# Refining an antibody against a bacterial DUF2442 protein

The target is a bacterial protein containing a DUF2442 domain. Its sequence is: MMHDIINAKYIDDYRIHLFFENSVNGILDFKEYINKKGLFSKFKDIDFFKNFYINKDIGTICWADNLDIAPETLYYKLTNENLPEWIEV

The site consists mostly of beta strands, with adjoining loops and part of a helix. The binder is an antibody Fv, numbered sequentially along each chain, and it starts as: VH: QVQLVQSGAEVKKPGASVKVSCKGSGYNFNLYYHHWVRQAPGQRLEWIGEIYPLIGYTKYNQKFKGRVTLTVDISASTAYMELSSLRSEDTAVYYCAREFLLDNLSWLDIWGQGTLVTVSS VL: DVVMTQSPLSLPVTPGEPASISCRSSQSLEKGNGIQLLNWYLQKPGQSPQLLIYGASNRASGVPDRFSGSGSGTDFTLKISRVEAEDVGVYYCMQGLDSPYTFGQGTKVEIK

Folding the sequences together gives this model.
Amino acid sequence: MMHDIINAKYIDDYRIHLFFENSVNGILDFKEYINKKGLFSKFKDIDFFKNFYINKDIGTICWADNLDIAPETLYYKLTNENLPEWIEV
Amino acid sequence: QVQLVQSGAEVKKPGASVKVSCKGSGYNFNLYYHHWVRQAPGQRLEWIGEIYPLIGYTKYNQKFKGRVTLTVDISASTAYMELSSLRSEDTAVYYCAREFLLDNLSWLDIWGQGTLVTVSS
Amino acid sequence: DVVMTQSPLSLPVTPGEPASISCRSSQSLEKGNGIQLLNWYLQKPGQSPQLLIYGASNRASGVPDRFSGSGSGTDFTLKISRVEAEDVGVYYCMQGLDSPYTFGQGTKVEIK
């Protein structure tokens, strides 16, 4: 199942508001990535992190150096991280 | 068709509060950021803050921290800006505006008609 | 805060003549993939602001071809190829990169 990201807005620190094509949206905290090895360690440079864009060809958020994150990974994190909304149903 | 309609002009004394409303119509109000911007006489436009109705997210210009509160009535598609501890320098026209996002860009595409708030002793 | 500086602040023009307005930012407004988070608004007398140009160079819907935007990084320009009477008002640039979002001082265009 594909959940394309169509827009993103930088909020503060390591938080980005993601918008999916099915109207699901919310703020995700990417701070967990700063301690990962490899290309994600570049997020320690906040200016590198803030300089993201949406690649419409693959439907996800991208950074320089061909760094991207699978939109399904972000969708799952977002929909499970809205626990108060799930409880209020 | 798409529009933002604001409440009418207000005259206030220093130290009072004012609450301006902004009703959106012709679109799904809850899927957009809404911003508040003011313009004092002869001055540039000044950003006050933003709100995202669906999750109640707010961000304020630190210049106004502690005096401004942005809220929404989701069922009425109406945003509110409340500014407290009014001073004469808060005399301005207050605008609400909708933020549109497209192709990694954003802008304020629809503006309310403005609400004049006059603070005088 | 990102400081936005416009030049000139007053621009009297003869109808049919070109006009050019400069906007400089205190830091680059370029985002990844060459995106420029710079927008232009016109506030006609007695009206609320209206969008003219988004992303430095894209005309908003319904904006005549005589308006054009250019620039990147910290330097941006709005041009009106031939000013008409309906173009009078105050022109503002606005950066959309960082909160608090900020506007230039405005450029008042008027018929002389």

At the outset, the heavy chain covers target Lys9, His17 and Phe19, while CDR-H3 and the light chain share the stretch from target Lys50 to Lys56. All structures and binding effects described here are computed, and none is a laboratory measurement. Each mutant is compared with the template, meaning the best design so far.

## Heavy-chain tyrosines beside target His17

Replacing heavy Tyr33 with Ser in CDR-H1 is predicted to be harmful. The tyrosine lies against target Lys9, His17 and Phe19 and hydrogen-bonds to His17, whereas the short serine makes no lasting contact. Heavy Tyr52 also loses its hold on target Phe19 and Asn25.

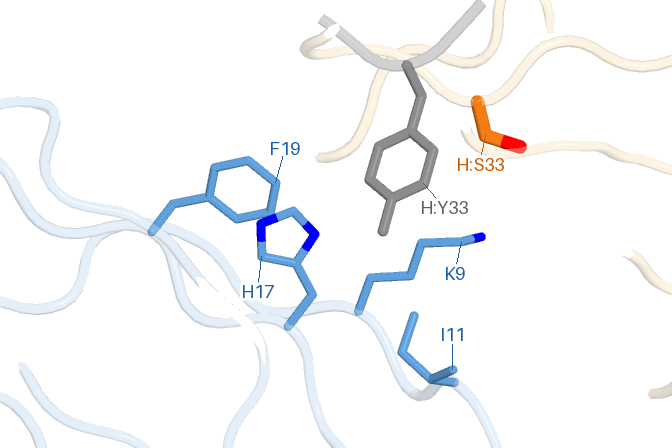
Heavy Tyr33 (gray) to Ser (orange), with target Lys9, Ile11, His17 and Phe19 in blue. Throughout, dashed lines are the polar contacts of just the one model drawn; the discussion ignores those that don't recur across predictions.

Heavy Tyr52 to Lys, in CDR-H2, is predicted to be harmless but brings no gain, so tyrosine stays. The ring meets target His17, Phe19 and Asn25, hydrogen-bonding to the last; lysine only grazes His17 and Glu88. New hydrogen bonds elsewhere, to target Ile11 and Asn7, may compensate.

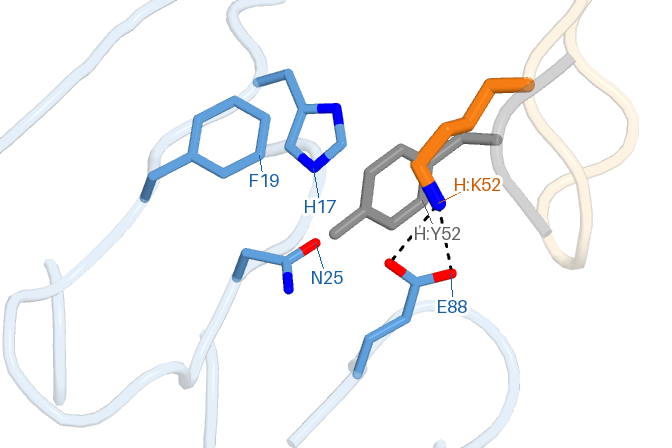
Heavy Tyr52 to Lys, with target His17, Phe19, Asn25 and Glu88.

## CDR-L1 and CDR-H3 around target Tyr53

Light Asn33 to Tyr, in CDR-L1, gives a better predicted binder and becomes the template. Tyrosine keeps the contact with target Tyr53 and also reaches Ala64, probably burying more nonpolar surface than the small amide can.

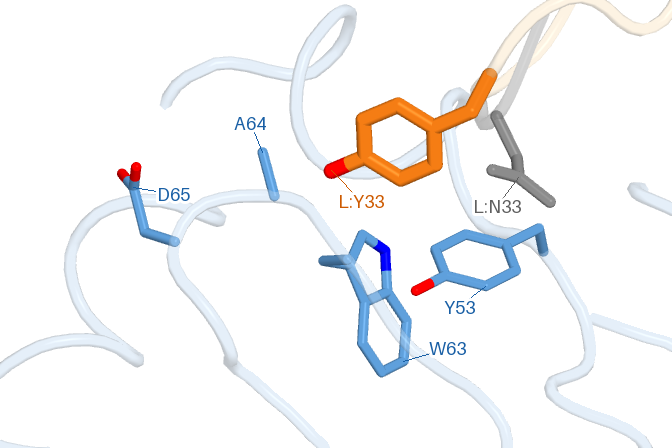
Light Asn33 to Tyr, with target Tyr53, Trp63, Ala64 and Asp65.

For heavy Asn104 to Arg in CDR-H3, the predicted effect is strongly negative. Asparagine fits against target Tyr53 and Ile54 and hydrogen-bonds to the Ile54 backbone. Arginine retains only Tyr53, suggesting that it is too long for this spot.

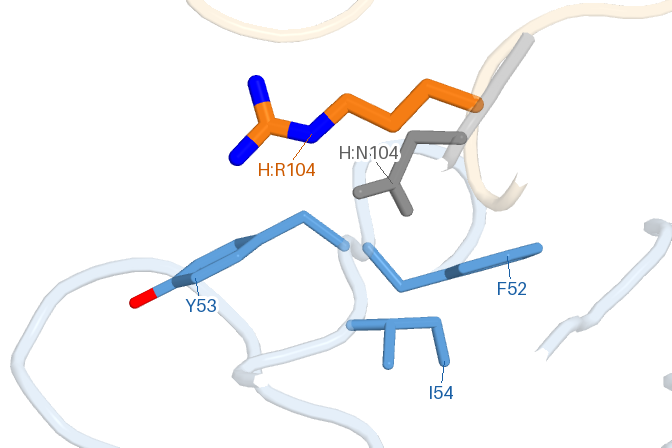
Heavy Asn104 to Arg, with target Phe52, Tyr53 and Ile54.

Light Lys31 to Leu, in CDR-L1, yields a poorer predicted binder. Contact shifts from target Phe52 to Lys50 and Asn51. Heavy Asn104 also leaves target Tyr53 and Ile54 for the Phe52 backbone, so part of the cost may arise in the neighboring loop.

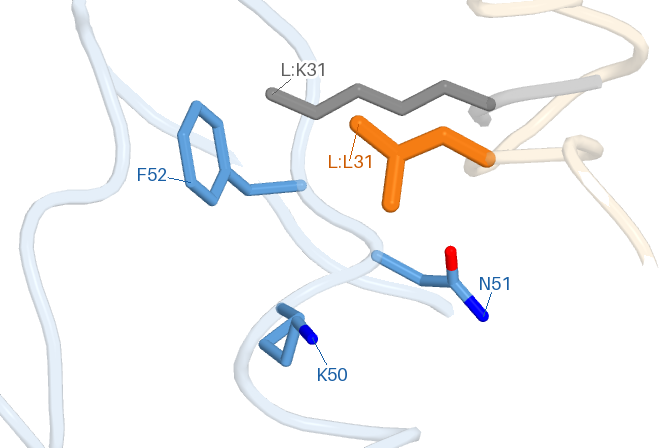
Light Lys31 to Leu, with target Lys50, Asn51 and Phe52.

## Across the heavy-chain loops

Heavy Leu31 to Met, in CDR-H1, is predicted to be helpful and joins light Tyr33 in the template. Leucine only skims target Phe19 and Asn25, while methionine settles against Ser23. Its flexible, unbranched side chain may follow this surface more easily.

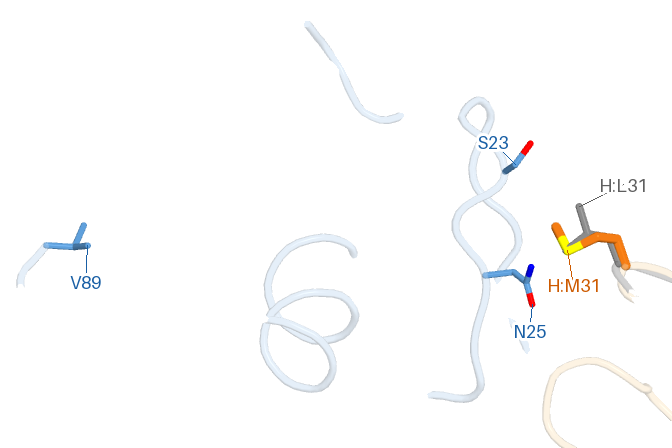
Heavy Leu31 to Met, with target Ser23, Asn25 and Val89.

On this updated template, heavy Asn104 to Arg is again predicted to be very harmful. Arginine now touches target Phe52 and Tyr53 and hydrogen-bonds to the Phe52 backbone, but this apparently cannot make up for losing Ile54.

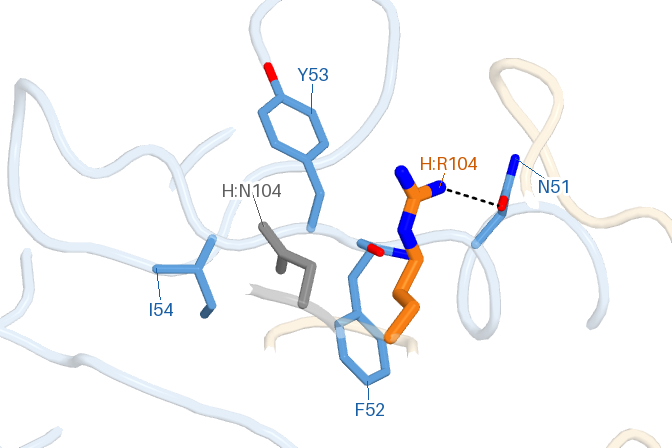
Heavy Asn104 to Arg, with target Asn51, Phe52, Tyr53 and Ile54.

Heavy Asp103 to Gly, next door in CDR-H3, has a negative predicted effect. The salt bridge to target Lys56 gives way to hydrogen bonds from the glycine backbone to target Ile6 and Asn7. The charge pair seems more valuable, and glycine may also loosen the loop.

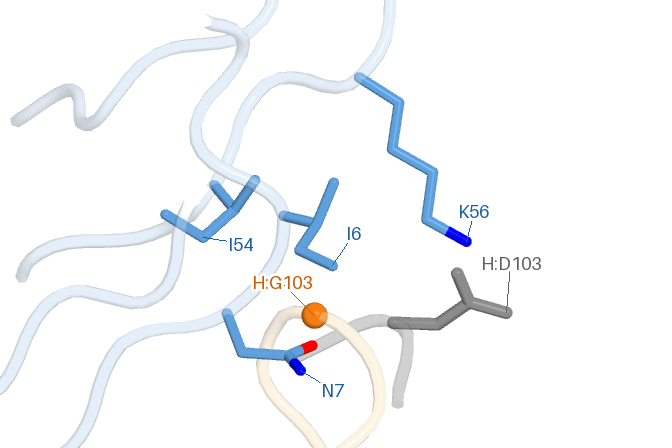
Heavy Asp103 to Gly, with target Ile6, Asn7, Ile54 and Lys56.

In CDR-H2, heavy Tyr57 to Gly makes a poorer predicted binder. The ring covers target Ile11 and Ile27, whereas glycine hardly reaches Ile27. Heavy Lys59 moves against Ile11, but probably covers this hydrophobic patch less well.

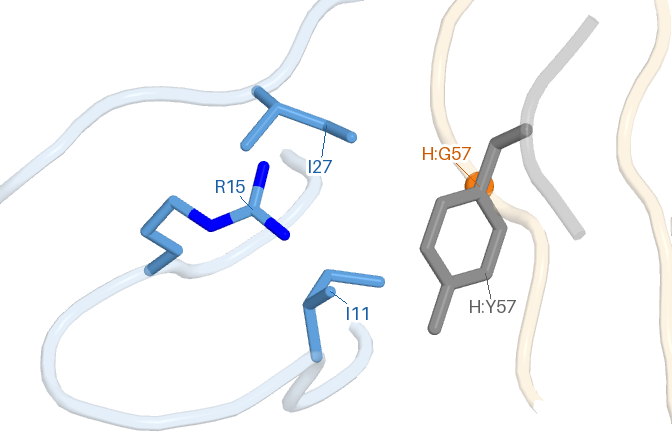
Heavy Tyr57 to Gly, with target Ile11, Arg15 and Ile27.

## Isoleucines in CDR-L1 and CDR-H2

The predicted effect of light Ile35 to Met, in CDR-L1, is strongly negative. Isoleucine just brushes target Tyr53, and methionine has no persistent partner on the target. So small a change in contacts does not explain so large a loss.

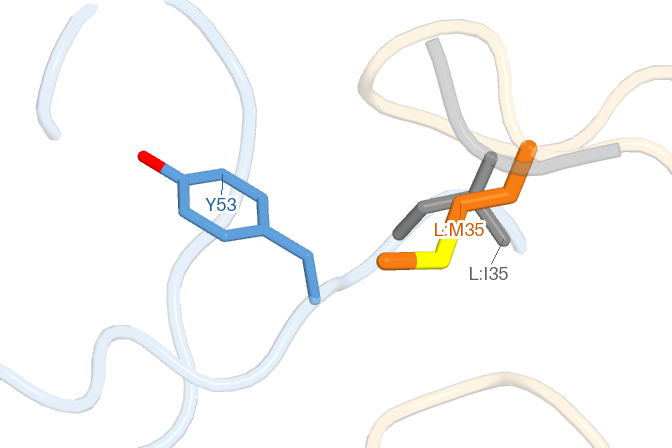
Light Ile35 to Met, with target Tyr53.

Heavy Ile55 to Ala, in CDR-H2, is predicted to be harmful. Isoleucine rests against target Ile27, which alanine scarcely reaches. As with heavy Tyr57, this patch appears to reward enough nonpolar bulk to cover it.

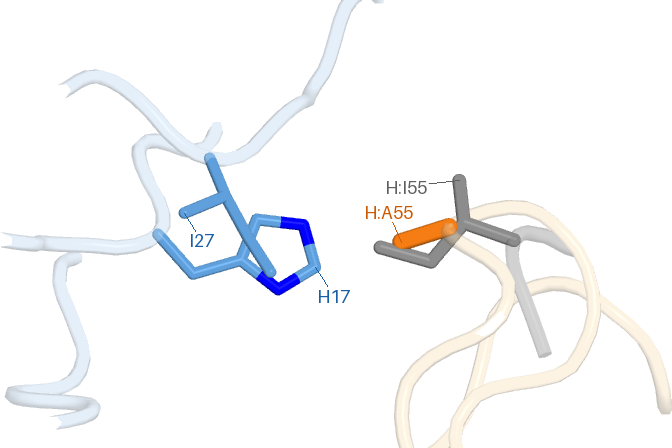
Heavy Ile55 to Ala, with target His17 and Ile27.

## The strand face and the loop at target Asn51

Heavy Tyr33 to Asp produces a much poorer predicted binder. Aspartate forms a salt bridge with target Lys9 but gives up the ring contacts and the His17 hydrogen bond, while heavy Met31 and Tyr52 also lose contacts. Lys9 already pairs with heavy Glu50 and Glu99, so another acid may add little.

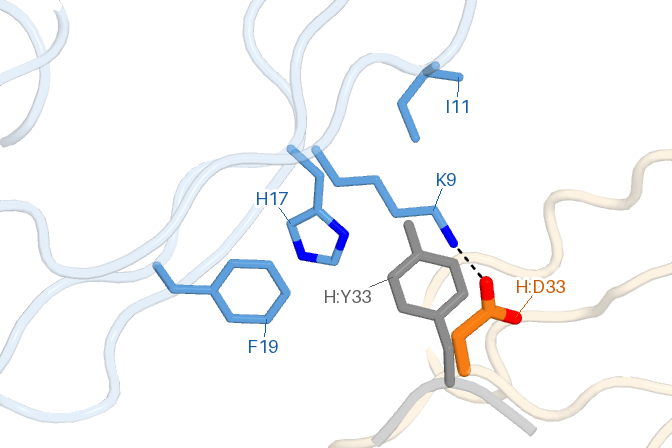
Heavy Tyr33 to Asp, with target Lys9, Ile11, His17 and Phe19.

Light Gly32 to Asn, in CDR-L1, is predicted to be very harmful. The backbone hydrogen bond to target Asn51 survives, and asparagine adds contact with Asn51 and a hydrogen bond to the Phe52 backbone. However, heavy Asn104 loses its fit against target Ile54, as does light Lys31 against Phe52, which suggests crowding.

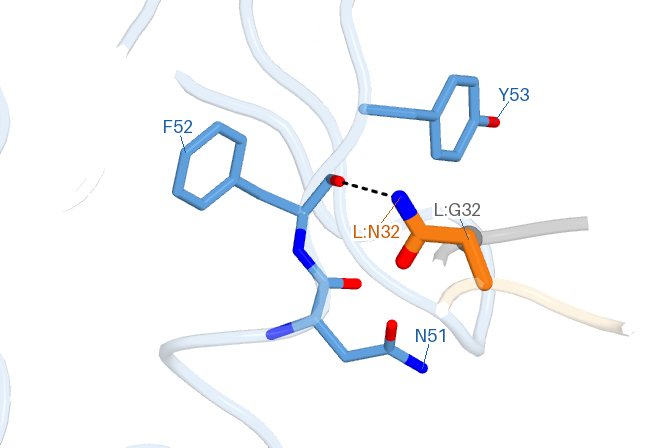
Light Gly32 to Asn, with target Asn51, Phe52 and Tyr53.

With heavy Leu101 to Thr in CDR-H3, the predicted effect is strongly negative. Both residues touch target Asn7, but the backbone hydrogen bond to it disappears. Threonine branches close to the main chain and may shift the loop.

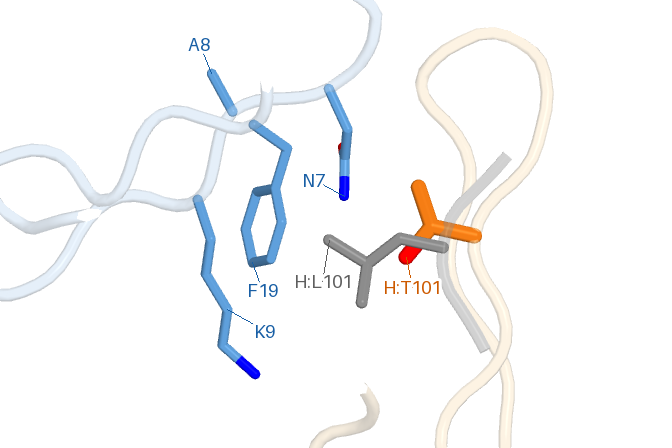
Heavy Leu101 to Thr, with target Asn7, Ala8, Lys9 and Phe19.

The heavy Leu54 to Gly mutant, in CDR-H2, is a poorer predicted binder. Only a faint contact with target Asn25 is lost directly. Yet heavy Tyr57 leaves target Ile27, and heavy Lys59 and Asn104 lose their hydrogen bonds to the target backbone, so leucine may help position the loops.

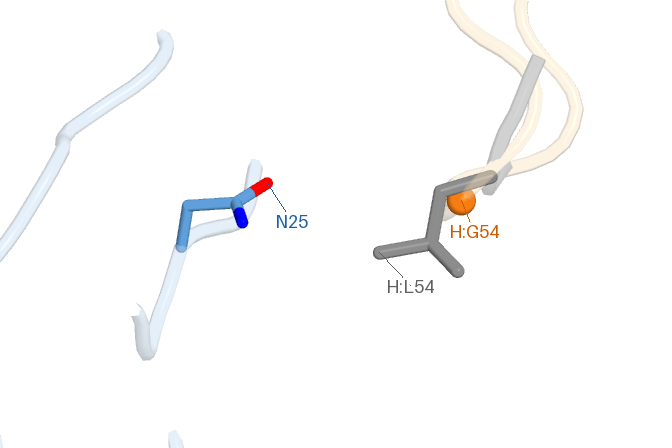
Heavy Leu54 to Gly, with target Asn25.

Heavy Tyr33 to Phe is predicted to be very harmful. The ring still meets target Lys9 and His17 and gains Phe19, but the His17 hydrogen bond vanishes and heavy Met31 leaves target Ser23. Every replacement tried here loses that bond, suggesting that it matters, although the contacts do not explain why serine costs less.

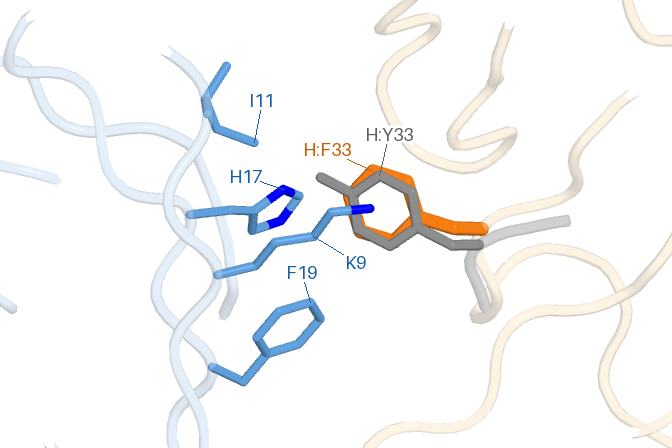
Heavy Tyr33 to Phe, with target Lys9, Ile11, His17 and Phe19.

## Along target Asn51 to Ile54

Heavy Asn104 to Glu gives a much poorer predicted binder. Glutamate keeps the contact with target Tyr53 and the hydrogen bond to the Ile54 backbone but, like arginine, no longer nestles against Ile54. A compact, neutral side chain seems to matter beyond the bond itself.

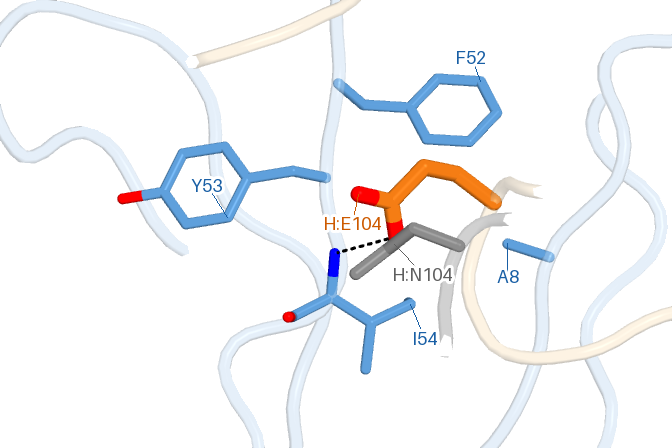
Heavy Asn104 to Glu, with target Ala8, Phe52, Tyr53 and Ile54.

Light Gly32 to Leu has a negative predicted effect. Leucine keeps the backbone hydrogen bond to target Asn51 and leans against that residue. Heavy-chain contacts rearrange, with losses that include the Asp103 salt bridge to target Lys56 and the Asn104 contact with target Tyr53. Again, an added side chain appears to displace its neighbors.

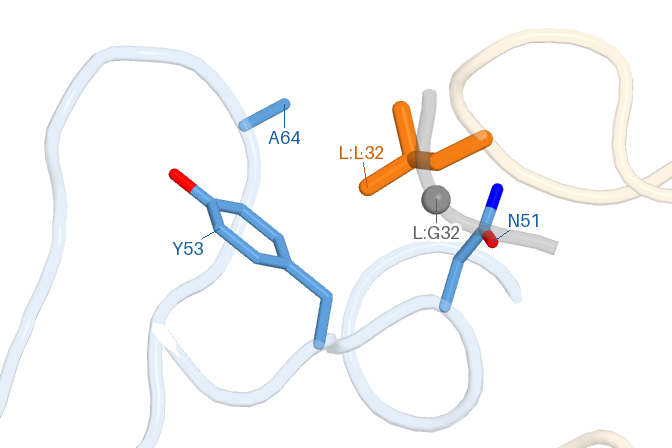
Light Gly32 to Leu, with target Asn51, Tyr53 and Ala64.

## The whole interface

The best design carries light Asn33 to Tyr and heavy Leu31 to Met. It is a much better predicted binder than the starting antibody, and its interface is modelled with confidence. Its sequence is: VH: QVQLVQSGAEVKKPGASVKVSCKGSGYNFNMYYHHWVRQAPGQRLEWIGEIYPLIGYTKYNQKFKGRVTLTVDISASTAYMELSSLRSEDTAVYYCAREFLLDNLSWLDIWGQGTLVTVSS VL: DVVMTQSPLSLPVTPGEPASISCRSSQSLEKGYGIQLLNWYLQKPGQSPQLLIYGASNRASGVPDRFSGSGSGTDFTLKISRVEAEDVGVYYCMQGLDSPYTFGQGTKVEIK

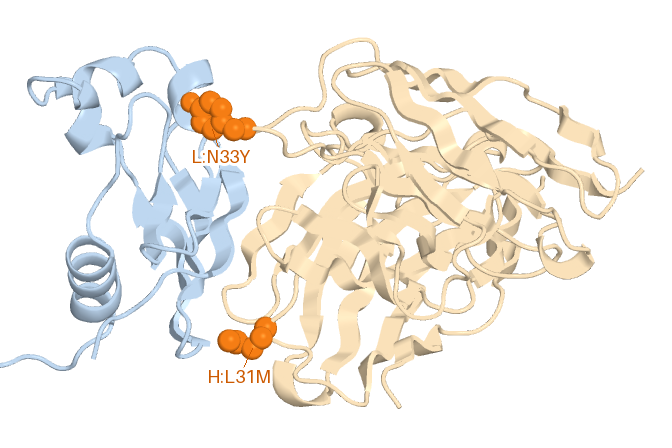
The final complex, with the target pale blue, the binder pale orange, and the heavy Met31 and light Tyr33 side chains as orange spheres.

On the strand face, the predictions favor tyrosine at heavy 33, offering both ring and hydroxyl to target His17, and flexible methionine at heavy 31 beside target Ser23. They also favor bulky heavy Ile55 and Tyr57 over the target's Ile11 and Ile27 patch, and heavy Leu101 at target Asn7. Heavy 52 tolerates lysine as well as tyrosine.

Along the other stretch, they favor an aromatic ring at light 33 against target Tyr53 and Ala64, and lysine at light 31 beside target Phe52. Heavy 104 is best as a small neutral amide at target Ile54, and heavy 103 as an acid facing target Lys56. The salt bridges from heavy Glu50 and Glu99 to target Lys9, and from light Asp98 to target Lys50, persist but are untested.

The predictions argue against adding a side chain at light Gly32, placing long charged residues at heavy 104, or treating light Ile35 and heavy Leu54 as dispensable because they hardly meet the target. A new contact seems most useful when it leaves the surrounding ones in place.